# Antibody mutants against Achromobacter ribosome modulation factor

Target, ribosome modulation factor from Achromobacter: MEKDIQNQGAQAARNGWSLFDCPYLRAQQMPGHTGEPISEWRAKVAAWEAGWKMEVESWLGRSQPPAVVRDTPVMH

Starting antibody Fv, with the heavy chain (HC) and light chain (LC) each numbered sequentially: VH: QVQLQESGPGLVKPSQTLSLTCSFSGFSLTNRRSKWGWIRQPSGKGLEWLAYISGDDRINYNPSLKSRLTISKDTSKNQVSLKITSVTAADTAVYFCARADVFATDSWGQGTLVTVSS VL: DIQMTQSTSSLSASVGDRVTITCRASQRVSFVVAWYQQKPGKAVKLLIYYASYLQSGVPSRFSGSGSGTDYTLTISSLQQEDFATYFCQQLFSIPLTFGQGTKLEIK

Co-folded model of the target and the binder:
Amino acid sequence: MEKDIQNQGAQAARNGWSLFDCPYLRAQQMPGHTGEPISEWRAKVAAWEAGWKMEVESWLGRSQPPAVVRDTPVMH
Amino acid sequence: QVQLQESGPGLVKPSQTLSLTCSFSGFSLTNRRSKWGWIRQPSGKGLEWLAYISGDDRINYNPSLKSRLTISKDTSKNQVSLKITSVTAADTAVYFCARADVFATDSWGQGTLVTVSS
Amino acid sequence: DIQMTQSTSSLSASVGDRVTITCRASQRVSFVVAWYQQKPGKAVKLLIYYASYLQSGVPSRFSGSGSGTDYTLTISSLQQEDFATYFCQQLFSIPLTFGQGTKLEIK
């Protein structure tokens, strides 16, 4: 479960989502809505953020980050 | 090329609501991960990020101002708007519309001056 | 909140000089740092993203580096058009924060 959530965070980074776009920070996913213990919710946030950070830091030394992370203006 | 144009009131009286609108071209407001919003700069001072709204309607506010801020977007008009309630002289600044991705604020408007004065 | 500190508020230099501007984060920011140029009457221009990657259309005399909490912008040979104010920004966490700015002036 923790590794699955870490993989979700890493994938979000590859798709150009910011650290603060973590899905578990949305109101619908927080303990006041889900009823889960705060400690379990914190563990999910931490796992997602760790996966995101590990992925972003793995790009050090590359000539470019993955192309999908930088938006390109729509050409008409 | 992305174009951003701010529109604002110029002058607002204390305690009133400041309303700003940004018109966009060259980018779709439906790009889910792009962030659109507002940064301000008081005269001779640093830049302060205020709020972003993403193409899929995720909203982030500067926590120090959150109780006074409302950001919204109108996809049919390619516009993003900001309201700041209960303004004081401390809200006098140049207000920039901006677009960002994960790594940078890559497009900025020219800025519009808003003065809060009696 | 993560504070970004540019300890130098103004810097005097001559055309041809090598200039370095430093920005320090109060916490780690995982290289999610950008650098900007601001001139009166012009739109703010992105120079560097992800600490060290040059934005398209920016001259190669601009470079960025850093790790952990310390990040730098370098201009290798100053040109007349480079006299401006320079800001760093972290986009790692909310609130997004900027350095105070460094005004680069002609000597």
């Amino acid at each position: 479960m923790e590794k699955d959530i870490q993989n979700q965070g890493a994938q979000a980074a590859r798709n150009g989502w910011s650290l603060f776009d973590c899905p578990y920070l949305r109101a619908q996913q927080m303990p006041g809505h889900t009823g889960e213990p705060i400690s379990e919710w914190r563990a999910k946030v931490a796992a997602w953020e760790a996966g995101w950070k590990m992925e972003v830091e793995s790009w050090l030394g590359r000539s470019q980050p993955p192309a999908v992370v930088r938006d390109t203006p729509v050409m008409h | 090329q992305v174009q951003l144009q701010e529109s604002g009131p110029g002058l607002v009286k204390p305690s009133q609501t400041l309303s700003l609108t940004c018109s966009f071209s060259g980018f779709s407001l439906t790009n889910r991960r792009s962030k659109w919003g507002w940064i301000r700069q008081p005269s001779g001072k640093g830049l302060e990020w205020l709020a972003y709204i993403s193409g899929d309607d995720r909203i982030n506010y500067n926590p120090s101002l959150k109780s006074r801020l409302t950001i919204s977007k109108d996809t049919s008009k390619n516009q993003v708007s900001l309201k700041i309630t209960s303004v004081t002289a401390a809200d006098t600044a140049v207000y920039f519309c901006a677009r960002a991705d994960v790594f940078a604020t890559d497009s900025w408007g020219q800025g519009t001056l808003v003065t809060v004065s009696s | 909140d993560i504070q970004m500190t540019q300890s130098t508020s103004s810097l005097s230099a001559s055309v041809g000089d090598r200039v370095t501007i430093t920005c320090r984060a109060s916490q780690r920011v995982s290289f999610v740092v950008a650098w900007y140029q601001q001139k009166p009457g012009k739109a703010v221009k992105l120079l560097i993203y992800y600490a060290s990657y040059l934005q398209s259309g920016v001259p190669s005399r601009f470079s960025g580096s850093g790790s952990g909490t310390d990040y730098t912008l370098t201009i290798s040979s100053l040109q007349q058009e480079d006299f401006a104010t320079y800001f760093c920004q972290q986009l790692f966490s909310i609130p997004l924060t900027f350095g105070q700015g460094t005004k680069l002036e002609i000597k």

All structures and effects on binding described here came from computation, and none was measured in an experiment.

1. LC Ile94Ala ranked far lower than the starting design, which remained the template. In CDR-L3, the isoleucine had rested against target Phe20, and with alanine the antibody could not be placed reliably. Shortening the side chain probably removed hydrophobic cover from that aromatic ring.

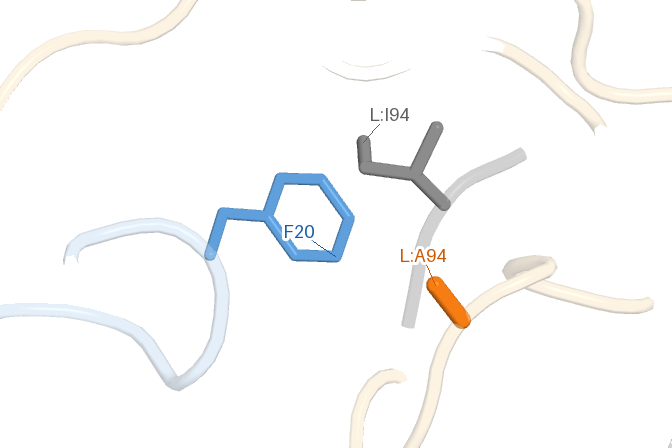
LC Ile94Ala beside target Phe20, with the old side chain in gray, the new one in orange and the target in blue. Each close-up shows one of several predicted models, with close polar atoms joined by dashes; some don't hold up in repeat predictions, and the text doesn't count them.

2. With LC Ser93Asn, computed binding went up, and this mutant became the template. The CDR-L3 serine had only grazed target Phe20, while asparagine brushed both Leu19 and Phe20. Elsewhere, HC Arg58 lost its packing against target Trp17. These small differences did not clearly explain the gain.

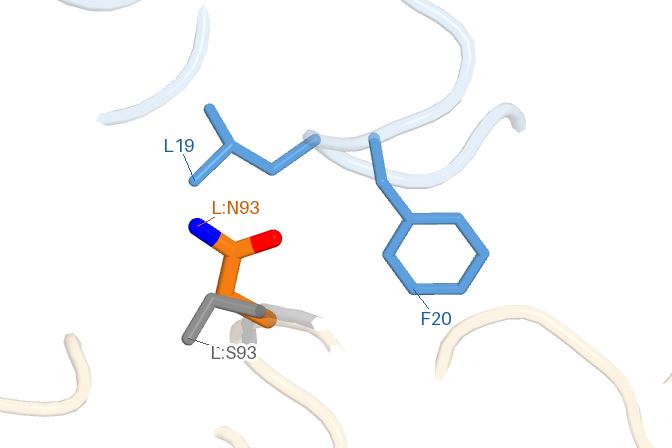
LC Ser93Asn with target Leu19 and Phe20.

3. LC Tyr50Asn made the modelled interaction much weaker and was dropped. The CDR-L2 tyrosine had lain against target Val56 and Trp59 and hydrogen-bonded to the target backbone at Val56 and Leu60. The mutant gave no dependable pose. Asparagine can also form hydrogen bonds, but it presumably lacked the reach and broad surface of the ring.

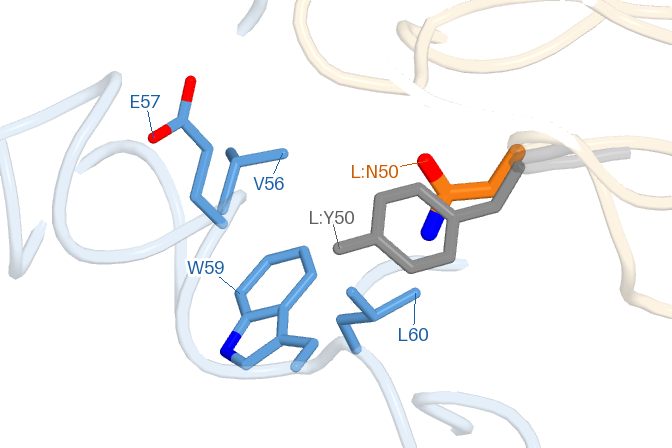
LC Tyr50Asn laid onto the template's pose, with target Val56, Glu57, Trp59 and Leu60.

4. HC Val102Ile left computed binding essentially unchanged, so the template kept valine. This CDR-H3 residue had packed against target Gly16, Trp17 and Ser18. Isoleucine kept Gly16 and Trp17 but exchanged Ser18 for Trp52 and Val69, while HC Asp101 lost a hydrogen bond to the target Asp71 backbone. The site appeared to accept a larger hydrophobic group without rewarding it.

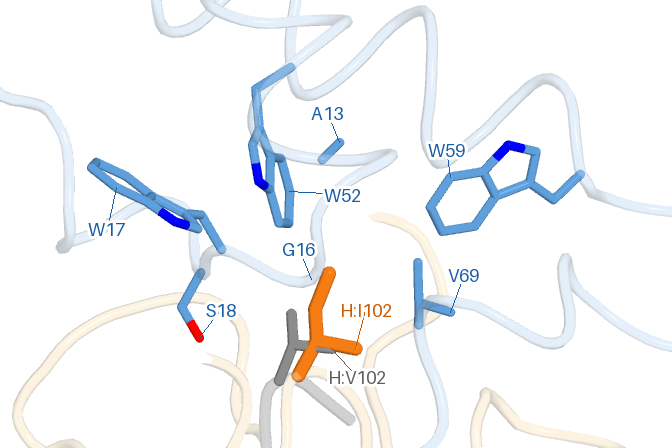
HC Val102Ile among target Gly16, Trp17, Ser18, Trp52 and Val69.

5. The pair HC Arg32Leu and LC Ser30Tyr was far inferior by the score and was not kept. In CDR-H1, arginine had packed against target Trp17, whereas leucine only skimmed Asn15 and Gly16. In CDR-L1, serine's hydrogen bond to target Glu57 gave way to tyrosine packing against Lys53. The pose moved, and HC Asn31 and HC Arg33 lost hydrogen bonds to the target. Neither mutation could be blamed separately.

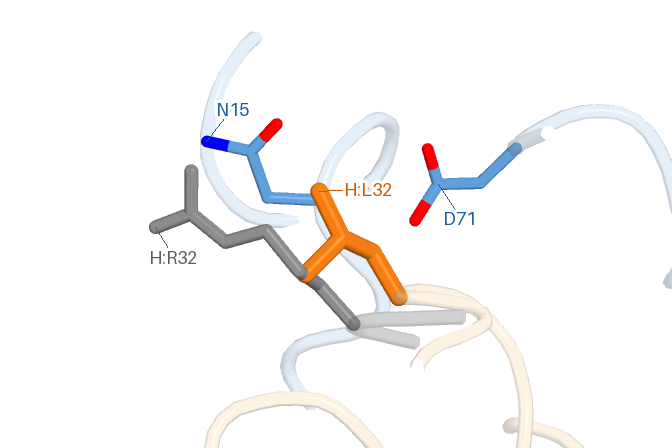
HC Arg32Leu near target Asn15 and Asp71, with the old binder laid onto the new pose.

6. HC Ser34Tyr was predicted to boost binding and was carried forward. The CDR-H1 serine had hydrogen-bonded to target Asp71, yet tyrosine found no lasting partner. The antibody settled differently: HC Lys35 gained a hydrogen bond to the target Gly16 backbone and HC Arg58 regained target Trp17, although HC Phe27 left target Pro73. The benefit may therefore have come from repositioning other residues.

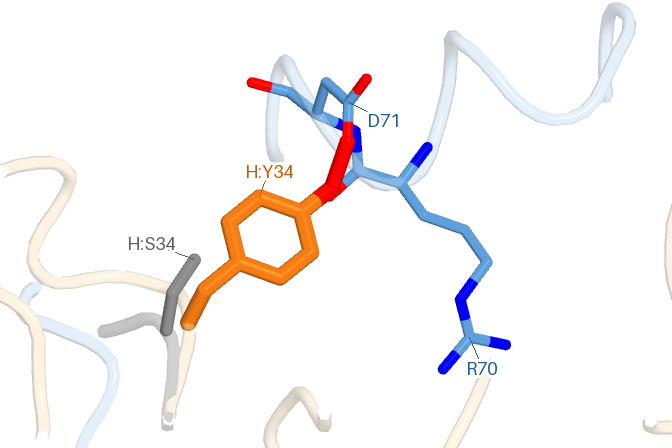
HC Ser34Tyr near target Arg70 and Asp71, with the old binder laid onto the new pose.

7. HC Phe103Tyr together with LC Phe92His ranked about level with the template, which was retained. In CDR-H3, phenylalanine had touched target Val56, Trp59 and Leu60, but tyrosine kept only Val56. In CDR-L3, histidine held on to target Leu19 and lost Glu49. A shift in pose brought LC Val32 against target Trp52, perhaps offsetting the lost packing.

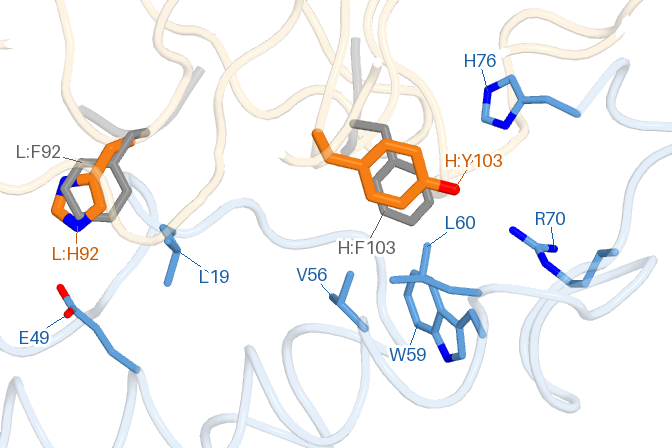
HC Phe103Tyr and LC Phe92His with target Leu19, Glu49, Val56, Trp59 and Leu60.

8. With HC Phe103Asp, computed binding went down sharply, and phenylalanine stayed. Aspartate made no persistent contact in place of the ring's packing against target Val56, Trp59 and Leu60, and the pose changed. A short, charged side chain is costly to remove from water, which likely made it a poor match for this hydrophobic helix face.

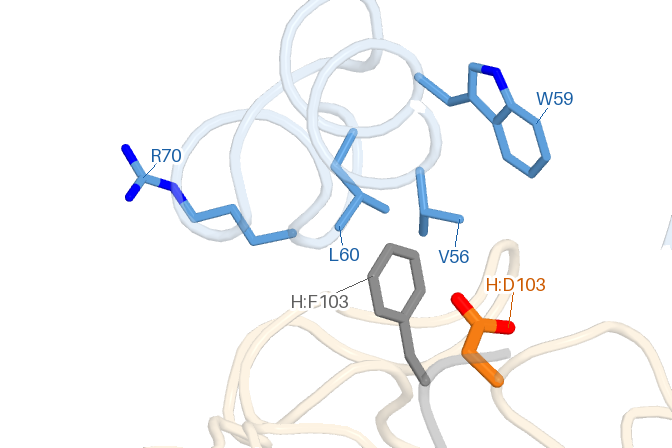
HC Phe103Asp with target Val56, Trp59, Leu60 and Arg70.

9. HC Arg32Ser made little difference to the modelled interaction and was not adopted. Arginine had leaned on target Asn15, and serine instead hydrogen-bonded to that residue's backbone. The even trade suggested that this CDR-H1 position required neither length nor positive charge.

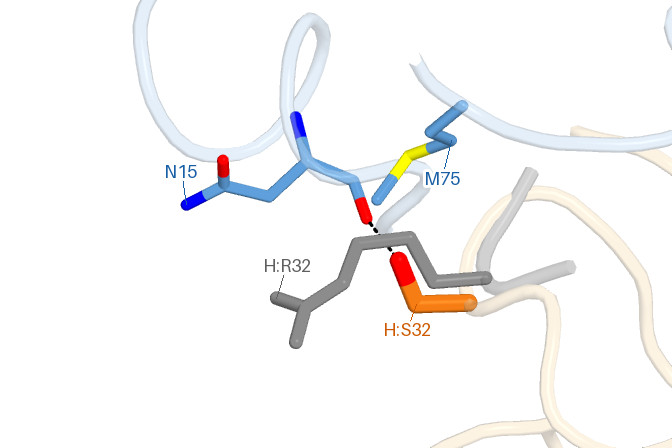
HC Arg32Ser with target Asn15 and Met75.

10. HC Arg32Leu combined with LC Phe92Tyr ranked higher, and both entered the template. Leucine packed against target Val68 where arginine had met Asn15, and neighboring HC Arg33 picked up target Pro65. Tyrosine preserved the ring's contacts with target Leu19 and Glu49 and added a hydrogen bond to Glu49. A hydroxyl facing a carboxylate was a plausible source of the gain, but neither mutation was tested alone. The same leucine had appeared in mutant 5, so the partner mutation or the template evidently mattered.

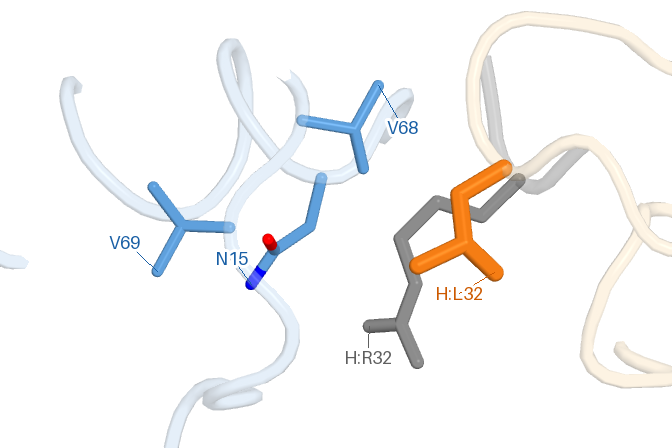
HC Arg32Leu near target Asn15, Val68 and Val69, with the old binder laid onto the new pose.

11. HC Leu32Ile was roughly equivalent by the score, and leucine was kept. The isomer lay against target Asn15 instead of Val68. As in mutant 9, this CDR-H1 position changed its contact with little consequence, suggesting a peripheral role.

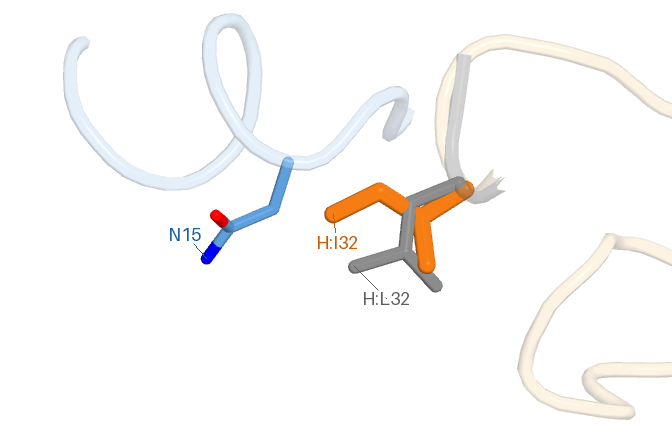
HC Leu32Ile near target Asn15, with the old binder laid onto the new pose.

12. HC Val102Thr was predicted to diminish binding greatly, leaving the template as it was. Valine had nestled against target Gly16 and Trp52, and the mutant yielded no trustworthy placement. Threonine has nearly the same shape, with a hydroxyl replacing a methyl group. Since isoleucine had been tolerated on an earlier template, polarity was the likelier problem than size.

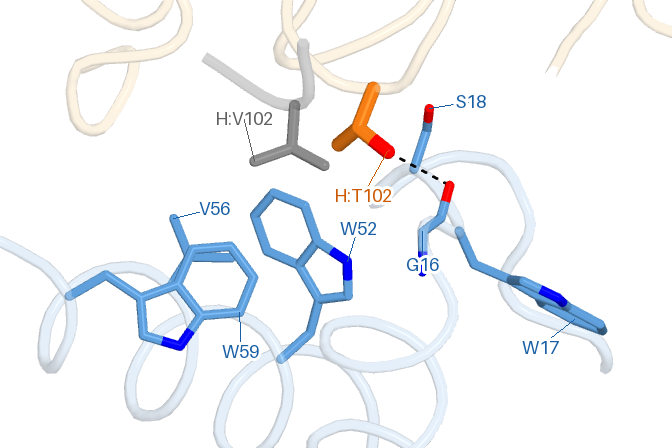
HC Val102Thr among target Gly16, Trp17, Ser18, Trp52, Val56 and Trp59.

13. With HC Asp56Gln and LC Ser30Glu, the modelled interaction got weaker, and both were set aside. In CDR-H2, aspartate had made glancing contact with target Trp17, as glutamine did with Asn15 and Trp17. In CDR-L1, glutamate replaced serine's hydrogen bond to target Lys53 with packing and a salt bridge. These favorable-looking contacts did not account for the decline. Both larger replacements for LC Ser30 had appeared in lower-ranking pairs, which hinted at a size preference without isolating it.

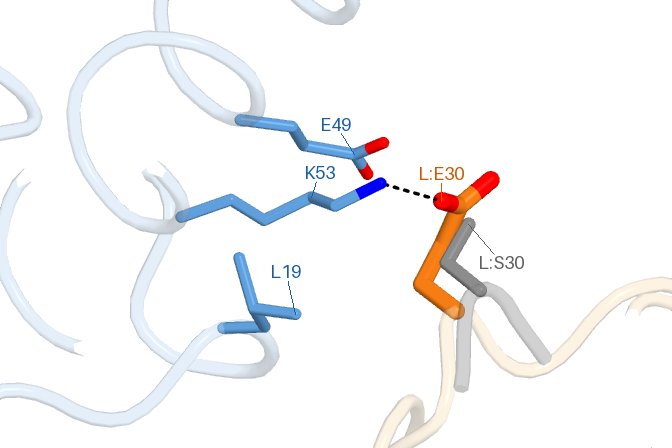
LC Ser30Glu with target Leu19, Glu49 and Lys53.

14. HC Lys35Glu ranked far lower and was discarded. The CDR-H1 lysine had hydrogen-bonded to target Ser18 and the Gly16 backbone while lying against Phe20. With glutamate, no convincing complex emerged. A carboxylate cannot donate those hydrogen bonds, and it may also have been repelled by nearby target Asp21.

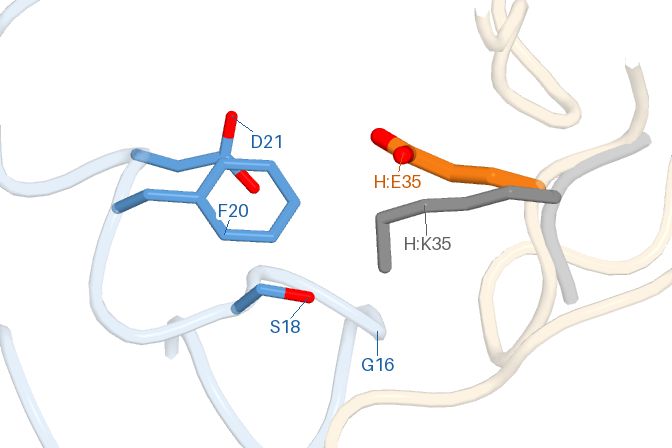
HC Lys35Glu laid onto the template's pose, with target Gly16, Ser18, Phe20 and Asp21.

15. LC Phe31Asp was superior by the score and became the template. Neither side chain at this CDR-L1 position held a stable target contact in this comparison. The pose shifted, however: HC Lys35 gained a salt bridge to target Asp21, and LC Tyr50 and the LC Ser30 backbone gained hydrogen bonds to target Lys53. LC Arg28 also ceased to sit near the like charge of that lysine. The benefit was therefore probably indirect.

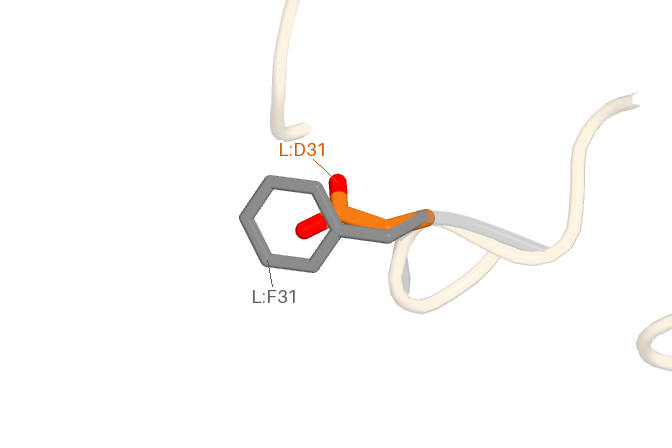
LC Phe31Asp, with the old binder laid onto the new pose and no target residue close enough to draw.

Mutant 15 was the best design overall and ranked far higher than the start. It carried HC Arg32Leu and Ser34Tyr, along with LC Phe31Asp, Phe92Tyr and Ser93Asn, and its interface was predicted with confidence.

Final sequence: VH: QVQLQESGPGLVKPSQTLSLTCSFSGFSLTNLRYKWGWIRQPSGKGLEWLAYISGDDRINYNPSLKSRLTISKDTSKNQVSLKITSVTAADTAVYFCARADVFATDSWGQGTLVTVSS VL: DIQMTQSTSSLSASVGDRVTITCRASQRVSDVVAWYQQKPGKAVKLLIYYASYLQSGVPSRFSGSGSGTDYTLTISSLQQEDFATYFCQQLYNIPLTFGQGTKLEIK

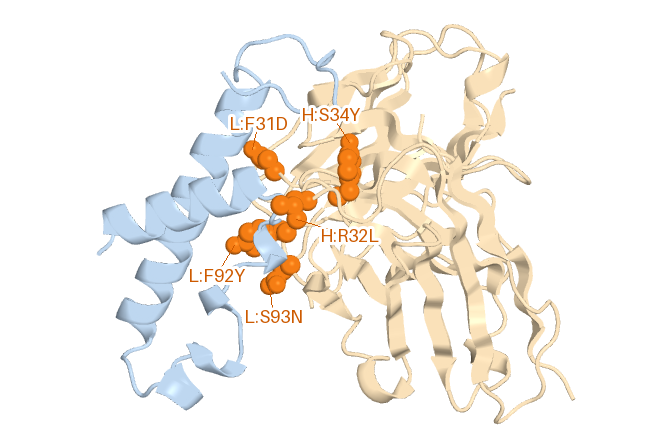
The whole final complex, with the target in pale blue, the binder in pale orange and the side chains that differ from the start as orange spheres.

The predictions favored a binder that covered the target's hydrophobic patches with nonpolar or aromatic side chains. LC Ile94 and LC Leu96 met target Phe20, HC Val102 fitted against target Gly16, Ser18 and Trp52, and HC Phe103 covered target Val56, Trp59 and Leu60. Tyrosine suited places where packing and hydrogen bonding could be combined: LC Tyr50 by target Lys53, Glu57 and Leu60, and LC Tyr92 by target Leu19 and Glu49.

Around this core, the predictions favored complementary charge, most clearly HC Lys35 facing target Ser18 and Asp21. The final model also paired HC Arg58 with target Asp21, HC Asp101 with target Arg70 and LC Arg28 with target Glu49, although those positions were never mutated. HC position 32 was permissive, while tyrosine at HC 34 and aspartate at LC 31 seemed to help through the overall pose. By the same predictions, the changes to avoid were shrinking LC Ile94 or LC Tyr50, making HC Val102 polar, placing an acid at HC 35 or HC 103 and, less certainly, enlarging LC Ser30.